# Nanobody variants against a Prevotellaceae DUF4248 protein

A helical tyrosine near the end of the target sequence sat at the heart of the binding site, where all three CDR loops of a nanobody met it. The target was a DUF4248 domain-containing protein from Prevotellaceae. All structures and outcomes here were predicted by computation, and none was checked by experiment.

Target sequence: MPTLRPYTSMSRTRLAQLYCPDVTPRHAWRTLKAWMDRCRPLLARLRSLGYDGRQRILSPAMVAAIAEYLGEP

Starting nanobody (VHH): QVQLVESGGGLVQPGGSLRLSCAASGFTFKDFPMTWVRQAPGKGPEWIATISKEGFTNYDDSTKGRFTISRDNAKNTLYLQMTSLKPEDTALYYCAKVGPFDGRRSYPEYGYRGPGTQVTVSS

The two are predicted to dock like this:
């Protein structure tokens, strides 16, 4: 890998809670998903990494892409 | 303050080529994904291509194979090489800095954009 990343695999719900800590896990994921769905550059990047919307566990590369395009939580 | 200035637009014939440049200042260019967006008269903005901070590229299907996005982090410059231009590519072309977003409900489409450079493709 070209850089050492602090990101590891994590569930989509856990990542969402880092962005939205004051709501339920399900609400947090719905919110993060809405932000991802509105960012076509991010969706295109995620799809090139193998994302199809069915993953419950996000790869380190997917987590890094989300943080790059949306900002760190 | 973020400044983006596009150049390289002009009038070309169908099948022609142009190279657009975007000079960036006021932020750490190498740390952000950068994108090209175009807007034709009477239409909404259309995403064209994005390049990550590490150089990974993604393209909208309408321009894939004809347009190439690239960046030169040493010169704080973003490029769009356009080939096989068609009349439907006529638009004002903008570069934009992507992110960070204020991740709540107010999701901005694209953060900062330049004034754009006009590309006109006519027979």

Residues are numbered sequentially along each chain, not by an antibody scheme.

That tyrosine, Tyr69, was contacted by the binder's Pro33, Thr50 and Val98, while its neighbour Glu68 met binder Pro33 and Lys53. The target's helical stretch from Arg40 to Arg45 lay against the binder's Trp47, Thr50, Phe56, Asn58 and Tyr110.

## 1. P100Y

The binder's Pro100, in CDR3, only grazed target Leu70 and Gly71. With tyrosine there, the design was predicted to bind more weakly. It had no reliable pose, so poor accommodation of the large aromatic ring was only a guess. The starting design was kept.

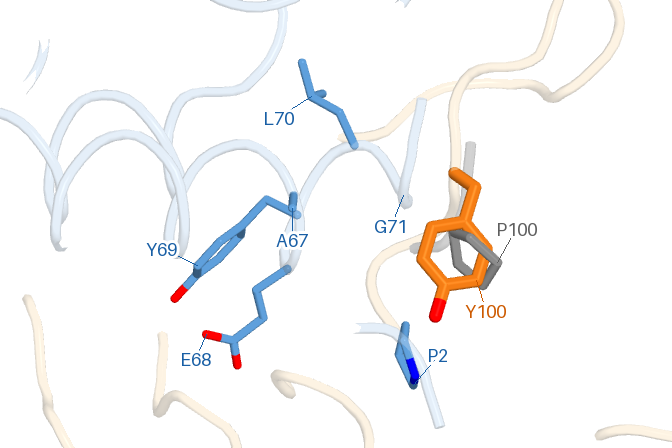
P100Y is shown with the old side chain in gray, the new one in orange and target residues, including Tyr69, Leu70 and Gly71, in blue. Only one of the repeated predictions is pictured each time, with dashes for its possible hydrogen bonds; the text goes by what most predictions agree on, which may be fewer bonds.

## 2. V98L

Val98 in the binder's CDR3 rested against target Tyr69. Its replacement by leucine was predicted to strengthen binding. Leu98 kept that contact, although binder Phe101 lost its backbone hydrogen bond with target Leu70. The longer hydrophobic side chain may have fitted the ring more closely. This became the best design so far.

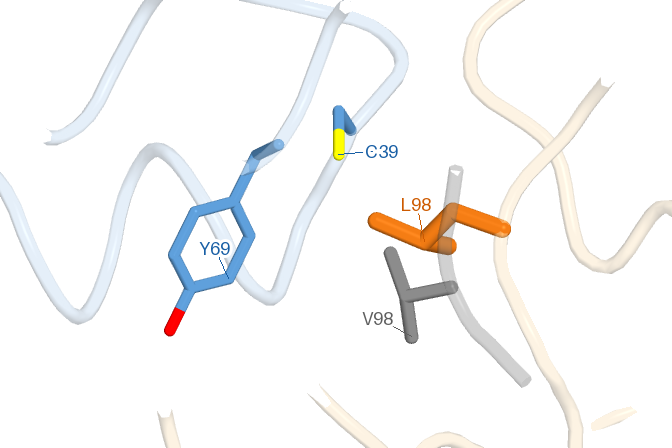
V98L is shown beside target Cys39 and Tyr69.

## 3. K53D

Aspartate replaced the binder's CDR2 residue Lys53, which lay against target Glu68 and formed a backbone hydrogen bond to it. The modelled interaction got much weaker, and Lys53 stayed. No dependable pose emerged, but repulsion between the new carboxylate and Glu68 was a plausible cause.

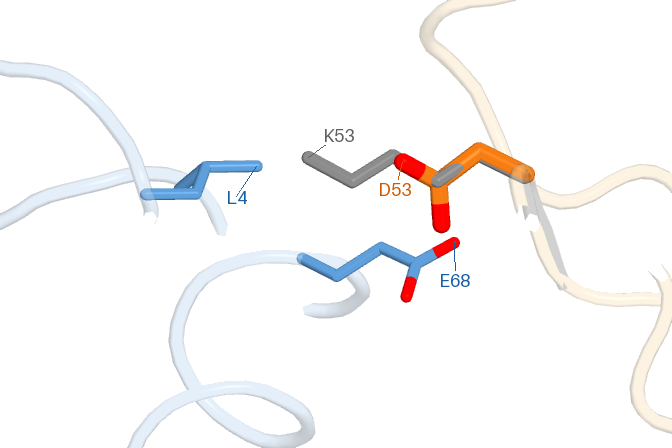
K53D is laid onto the earlier design's pose, near target Leu4 and Glu68.

## 4. P108D

Pro108 in CDR3 had no lasting contact with the target. Changing it to aspartate left predicted binding about the same. Asp108 found no steady partner either, which probably explained the tolerance, though binder Tyr107 gained a contact with target Leu70. The replacement was not carried forward.

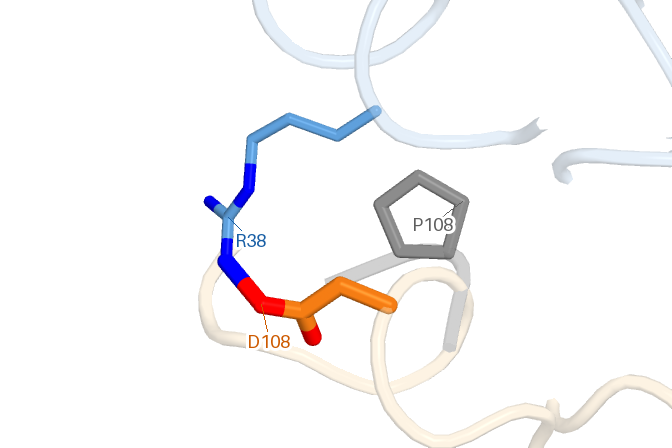
P108D appears near target Arg38, with the old binder laid onto the new pose.

## 5. S52N

The binder's Ser52, in CDR2, brushed target Glu68 and Tyr69. Asparagine in its place was predicted to diminish binding sharply. The complex could not be modelled with confidence; possibly the larger amide lacked room so close to the target helix. Serine was retained.

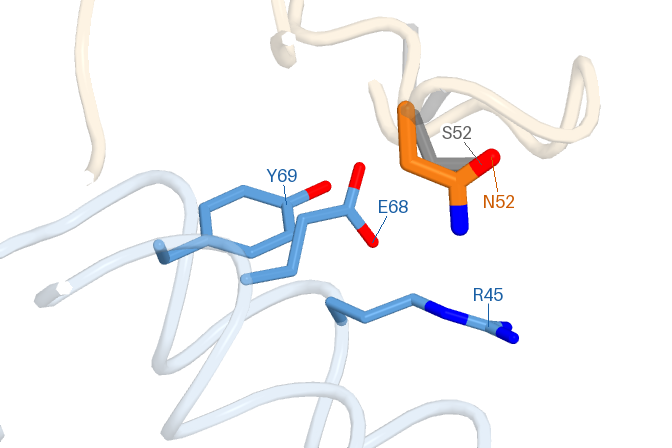
S52N is laid onto the earlier design's pose, with target Arg45, Glu68 and Tyr69.

## 6. P33L

This design put leucine at Pro33, the CDR1 residue nestled against target Glu68 and Tyr69. It was predicted to bind far more weakly and was set aside. With no trustworthy pose, the reason remained an inference: proline's compact ring may have both fitted this surface and held the loop in shape.

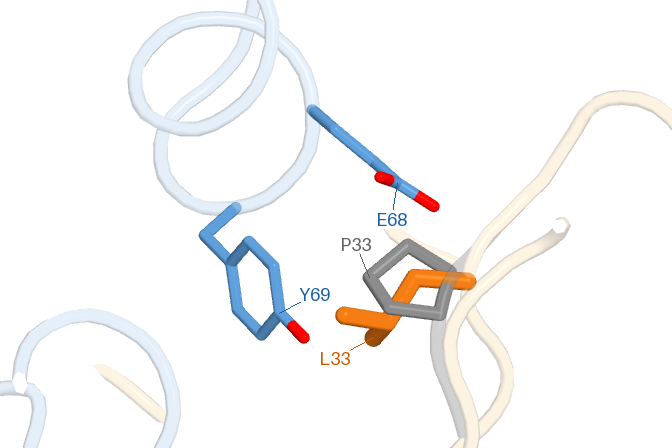
P33L is shown next to target Glu68 and Tyr69.

## 7. P100L

In the best design so far, CDR3's Pro100 made no consistent target contact. Replacing it with leucine was predicted to boost binding. Leu100 only skimmed target Leu70, but the pose shifted: binder Phe101 regained its backbone hydrogen bond with Leu70, and binder Tyr110 settled against target Pro41.

The benefit was probably indirect, through a rearranged loop. Removing proline was apparently not enough, since tyrosine had fared worse here. P100L was carried forward with V98L.

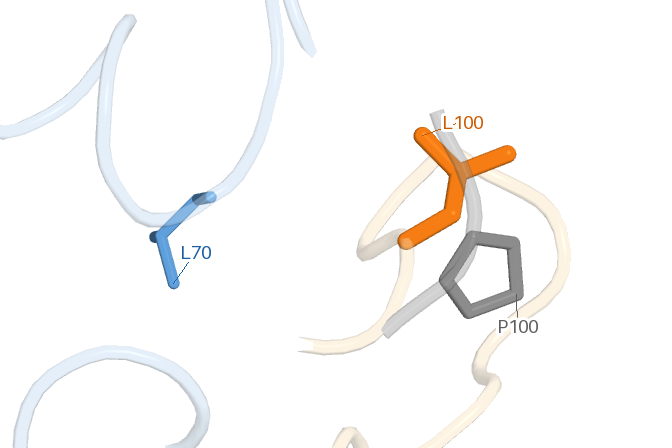
P100L is shown beside target Leu70.

## 8. F56W

Phe56 in the binder's CDR2 leaned on target Arg45. With tryptophan there, the modelled interaction got weaker. Trp56 still met Arg45, but binder Asn58 lost its hydrogen bond to the backbone of target Ala44. Aromatic faces generally suit arginine, yet the larger ring may have disturbed its neighbour. Phe56 was kept.

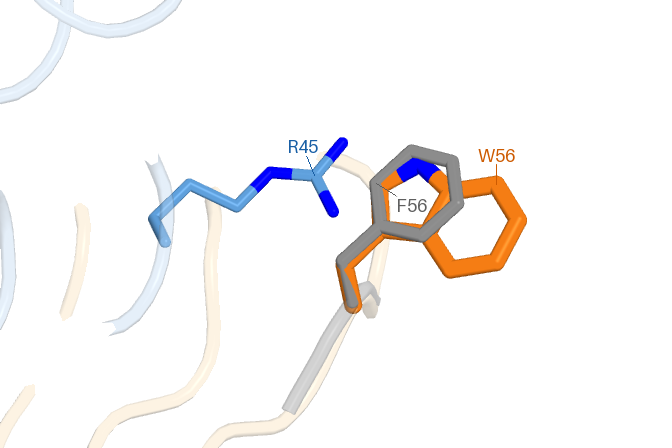
F56W is shown with target Arg45.

## 9. F56I, N58T and G99N

Three binder replacements came together. In CDR2, Phe56 had touched target Arg45, while Asn58 had touched Ala44 and Arg45 and hydrogen-bonded to the Ala44 backbone. Gly99 in CDR3 had grazed target Tyr69. The combination was predicted to weaken binding and was dropped.

Ile56 and Thr58 preserved the packing but not the hydrogen bond, and Asn99 lightly touched target Tyr69 and Leu70. Binder Ser52 and Tyr110 lost their respective contacts with target Tyr69 and Pro41. Like charges also drew close, binder Lys53 to target Arg5 and binder Glu54 to target Glu68. Any of these changes could have contributed, and no single replacement could be blamed.

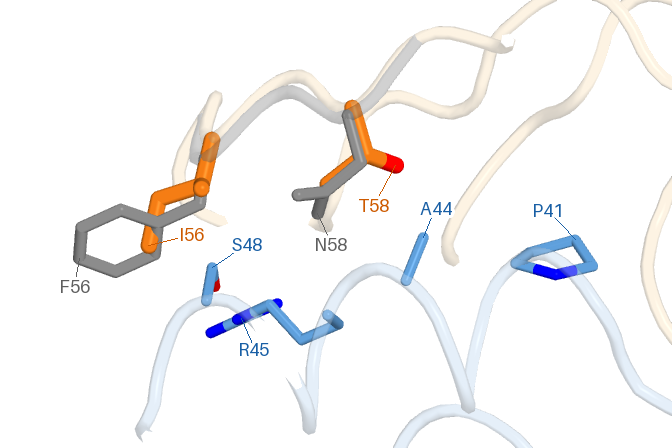
N58T and F56I are shown with target Pro41, Ala44, Arg45 and Ser48.

## 10. N58D, G103R and S106V

The binder's Asn58, which contacted target Ala44 and Arg45 and hydrogen-bonded to the former's backbone, became aspartate. In CDR3, Gly103 and Ser106, neither in steady contact with the target, became arginine and valine. This design was predicted to bind more tightly.

Asp58 kept the packing and traded the backbone hydrogen bond for a salt bridge with target Arg45 and a hydrogen bond to target Ser48. Arg103 reached target Tyr19 and Pro21, and Val106 lay against target Trp35. Both charge pairing and wider nonpolar contact could have helped, though their shares could not be separated. All three replacements entered the best design so far.

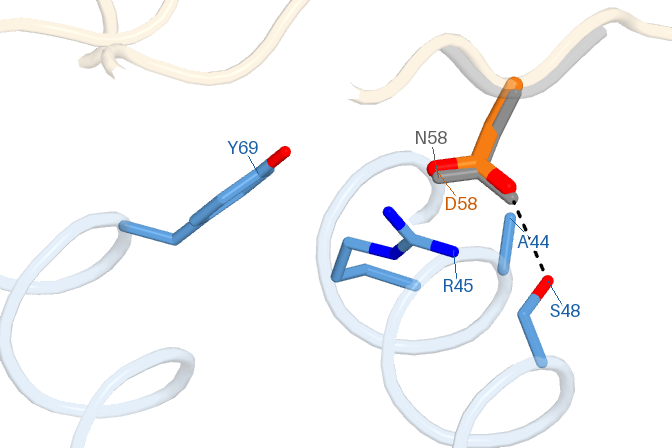
N58D is shown among target Ala44, Arg45, Ser48 and Tyr69.

## 11. F32G

Phe32 in the binder's CDR1 made only glancing contact with target Glu68. Cutting it back to glycine left the modelled interaction essentially unchanged. Gly32 touched Glu68 just as lightly, suggesting that the ring had added little to the interface. The replacement was not adopted.

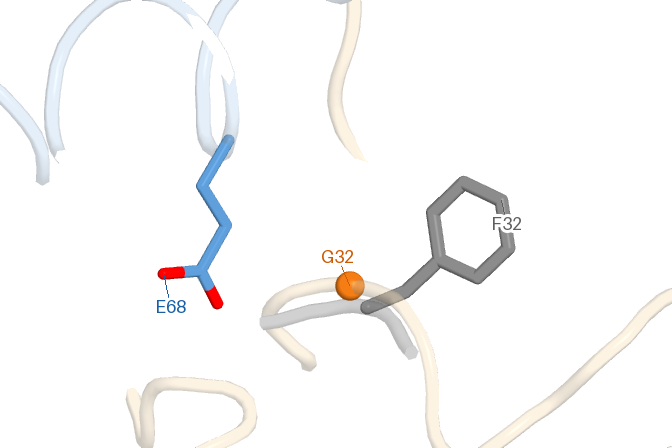
F32G is shown near target Glu68.

## 12. K53H

Histidine replaced the binder's Lys53, which still lay against target Glu68 with a backbone hydrogen bond. The change was predicted to diminish binding. Yet His53 kept both interactions and added a hydrogen bond to Glu68, while binder Tyr107 gained contact with target Leu70. The contacts did not explain the result, although losing a positive charge near Glu68 would fit both this design and K53D. Lysine stayed.

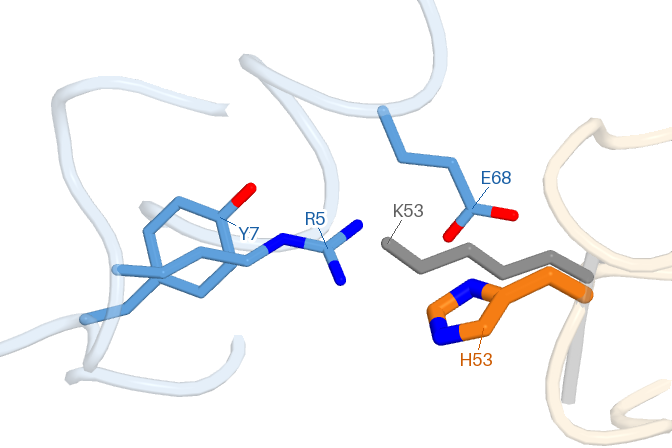
K53H is shown with target Arg5, Tyr7 and Glu68.

## 13. F56M, D58E and R103K

Before these replacements, binder Phe56 rested on target Arg45, and binder Arg103 on target Tyr19 and Pro21. Binder Asp58 contacted target Ala44 and Arg45, with a salt bridge to Arg45 and a hydrogen bond to Ser48. With all three changed, the modelled interaction got far weaker.

Met56 still touched Arg45, and Glu58 kept the packing and hydrogen bond but lost the salt bridge. Lys103 had no stable contact, and binder Ser52 came away from target Tyr69. Preserving charge apparently did not preserve geometry, but the loss could not be assigned to one replacement. None was kept.

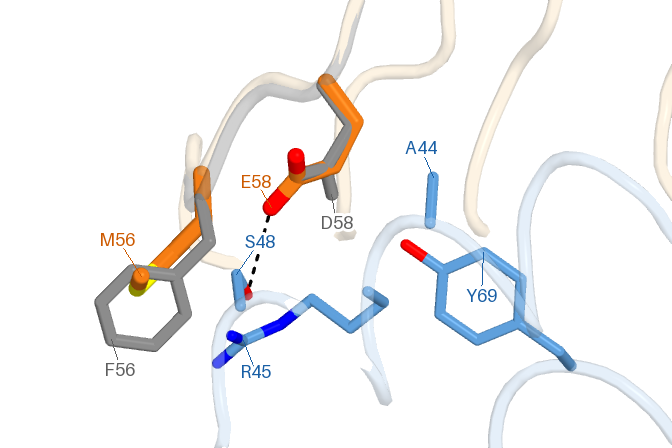
D58E and F56M are shown with target Ala44, Arg45, Ser48 and Tyr69.

## 14. D58T

Here the binder's Asp58, partner to target Ala44, Arg45 and Ser48, was changed alone. Threonine was predicted to weaken binding. It sat against target Pro41 and Ala44, without the salt bridge or the hydrogen bond to Ser48.

Elsewhere, binder Trp47 lost contact with Ala44, binder Phe56 and Phe101 reached target Ser48 and Gly71 respectively, and binder Gly99 formed a backbone hydrogen bond with target Tyr69. These gains seemingly did not make up for the carboxylate's polar interactions, and Asp58 remained.

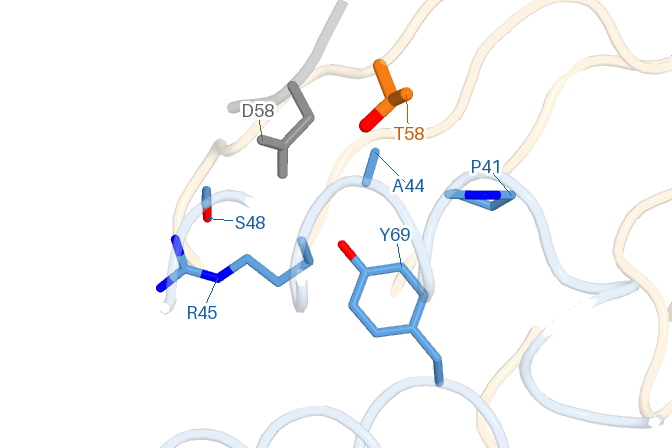
D58T is shown among target Pro41, Ala44, Arg45, Ser48 and Tyr69.

## 15. Y110H

Tyr110 in the binder's CDR3 lay against target Pro41. The histidine design was predicted to bind much more weakly, and it yielded no reliable pose. Aromatic rings often stack well on proline, and the smaller, more polar imidazole may have been a poor substitute. Tyrosine was retained.

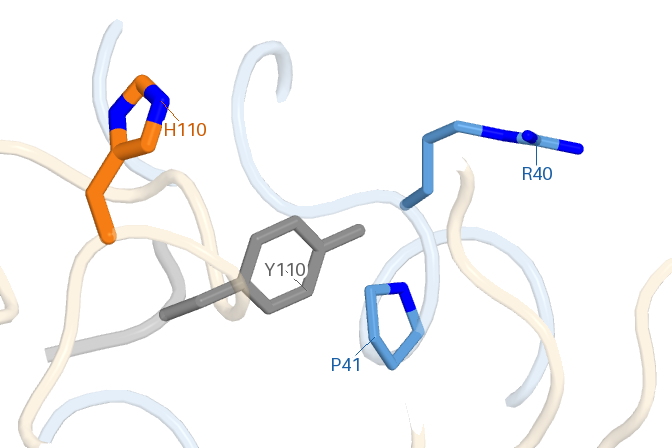
Y110H is shown beside target Arg40 and Pro41.

## 16. L98A

The binder's Leu98, in contact with target Tyr69, was shortened to alanine. This was predicted to weaken binding greatly, so leucine stayed. The new pose was too uncertain to interpret, but leucine's advantage over both valine and alanine suggested that this position needed enough hydrophobic reach to cover the tyrosine.

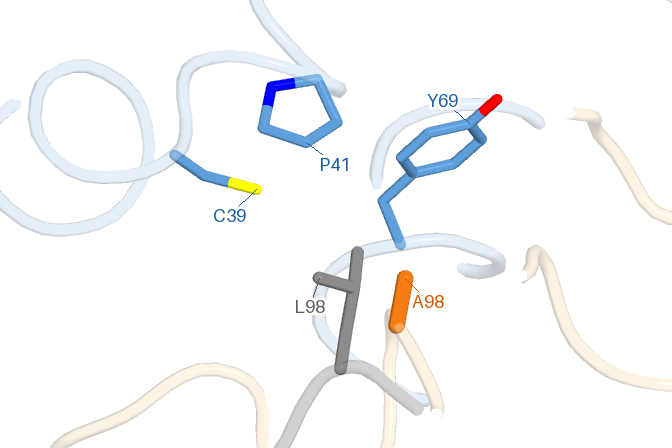
L98A is laid onto the earlier design's pose, with target Cys39, Pro41 and Tyr69.

## 17. Y107D

By this stage, Tyr107 in the binder's CDR3 only brushed target Arg38. With aspartate there, predicted binding held about level. Asp107 also just grazed Arg38 and formed no salt bridge, so the position was probably too peripheral for its charge to matter. The replacement was not carried forward.

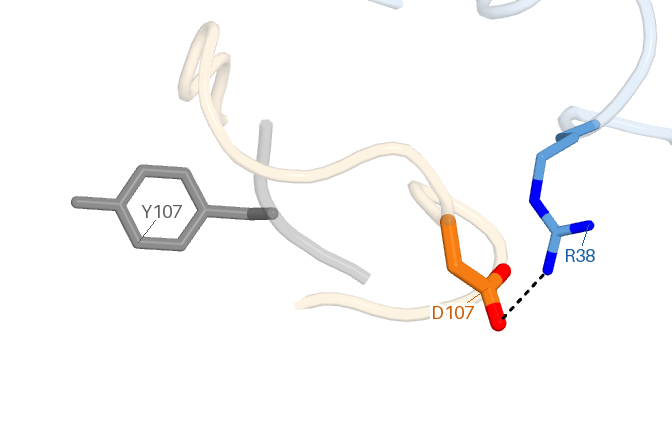
Y107D appears near target Arg38, with the old binder laid onto the new pose.

## The final design

The best design overall was design 10, carrying N58D, V98L, P100L, G103R and S106V. It was predicted to bind far more tightly than the start, with moderate confidence in the modelled interface.

Final sequence: QVQLVESGGGLVQPGGSLRLSCAASGFTFKDFPMTWVRQAPGKGPEWIATISKEGFTDYDDSTKGRFTISRDNAKNTLYLQMTSLKPEDTALYYCAKLGLFDRRRVYPEYGYRGPGTQVTVSS

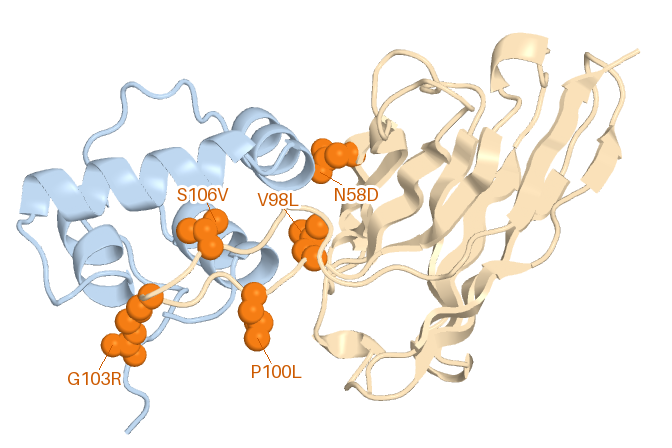
The whole final complex is shown with the target in pale blue, the binder in pale orange and the side chains that differ from the start as orange spheres.

## What this target wants from a binder

The predictions favored a close fit around target Glu68 and Tyr69: a compact proline at binder position 33, a small serine at 52, a positive lysine at 53 and a hydrophobic leucine at 98. Along the target helix from Arg40 to Ser48, they favored binder Tyr110 against Pro41, binder Phe56 against Arg45, and the short carboxylate of binder Asp58 linking Arg45 and Ser48. Binder Trp47, Thr50 and Asp60 also met this helix, the last through a salt bridge with Arg40, but were never varied.

In CDR3, leucine was preferred at 100, probably for its effect on the pose. Arg103 and Val106 extended the interface to target Tyr19, Pro21 and Trp35, though neither was assessed alone. Binder positions 32, 107 and 108 each tolerated a drastic replacement.

The predictions argued against an acid at binder position 53, extra bulk at 33, 52 or 56, tyrosine at 100, and smaller side chains at 98 or 110.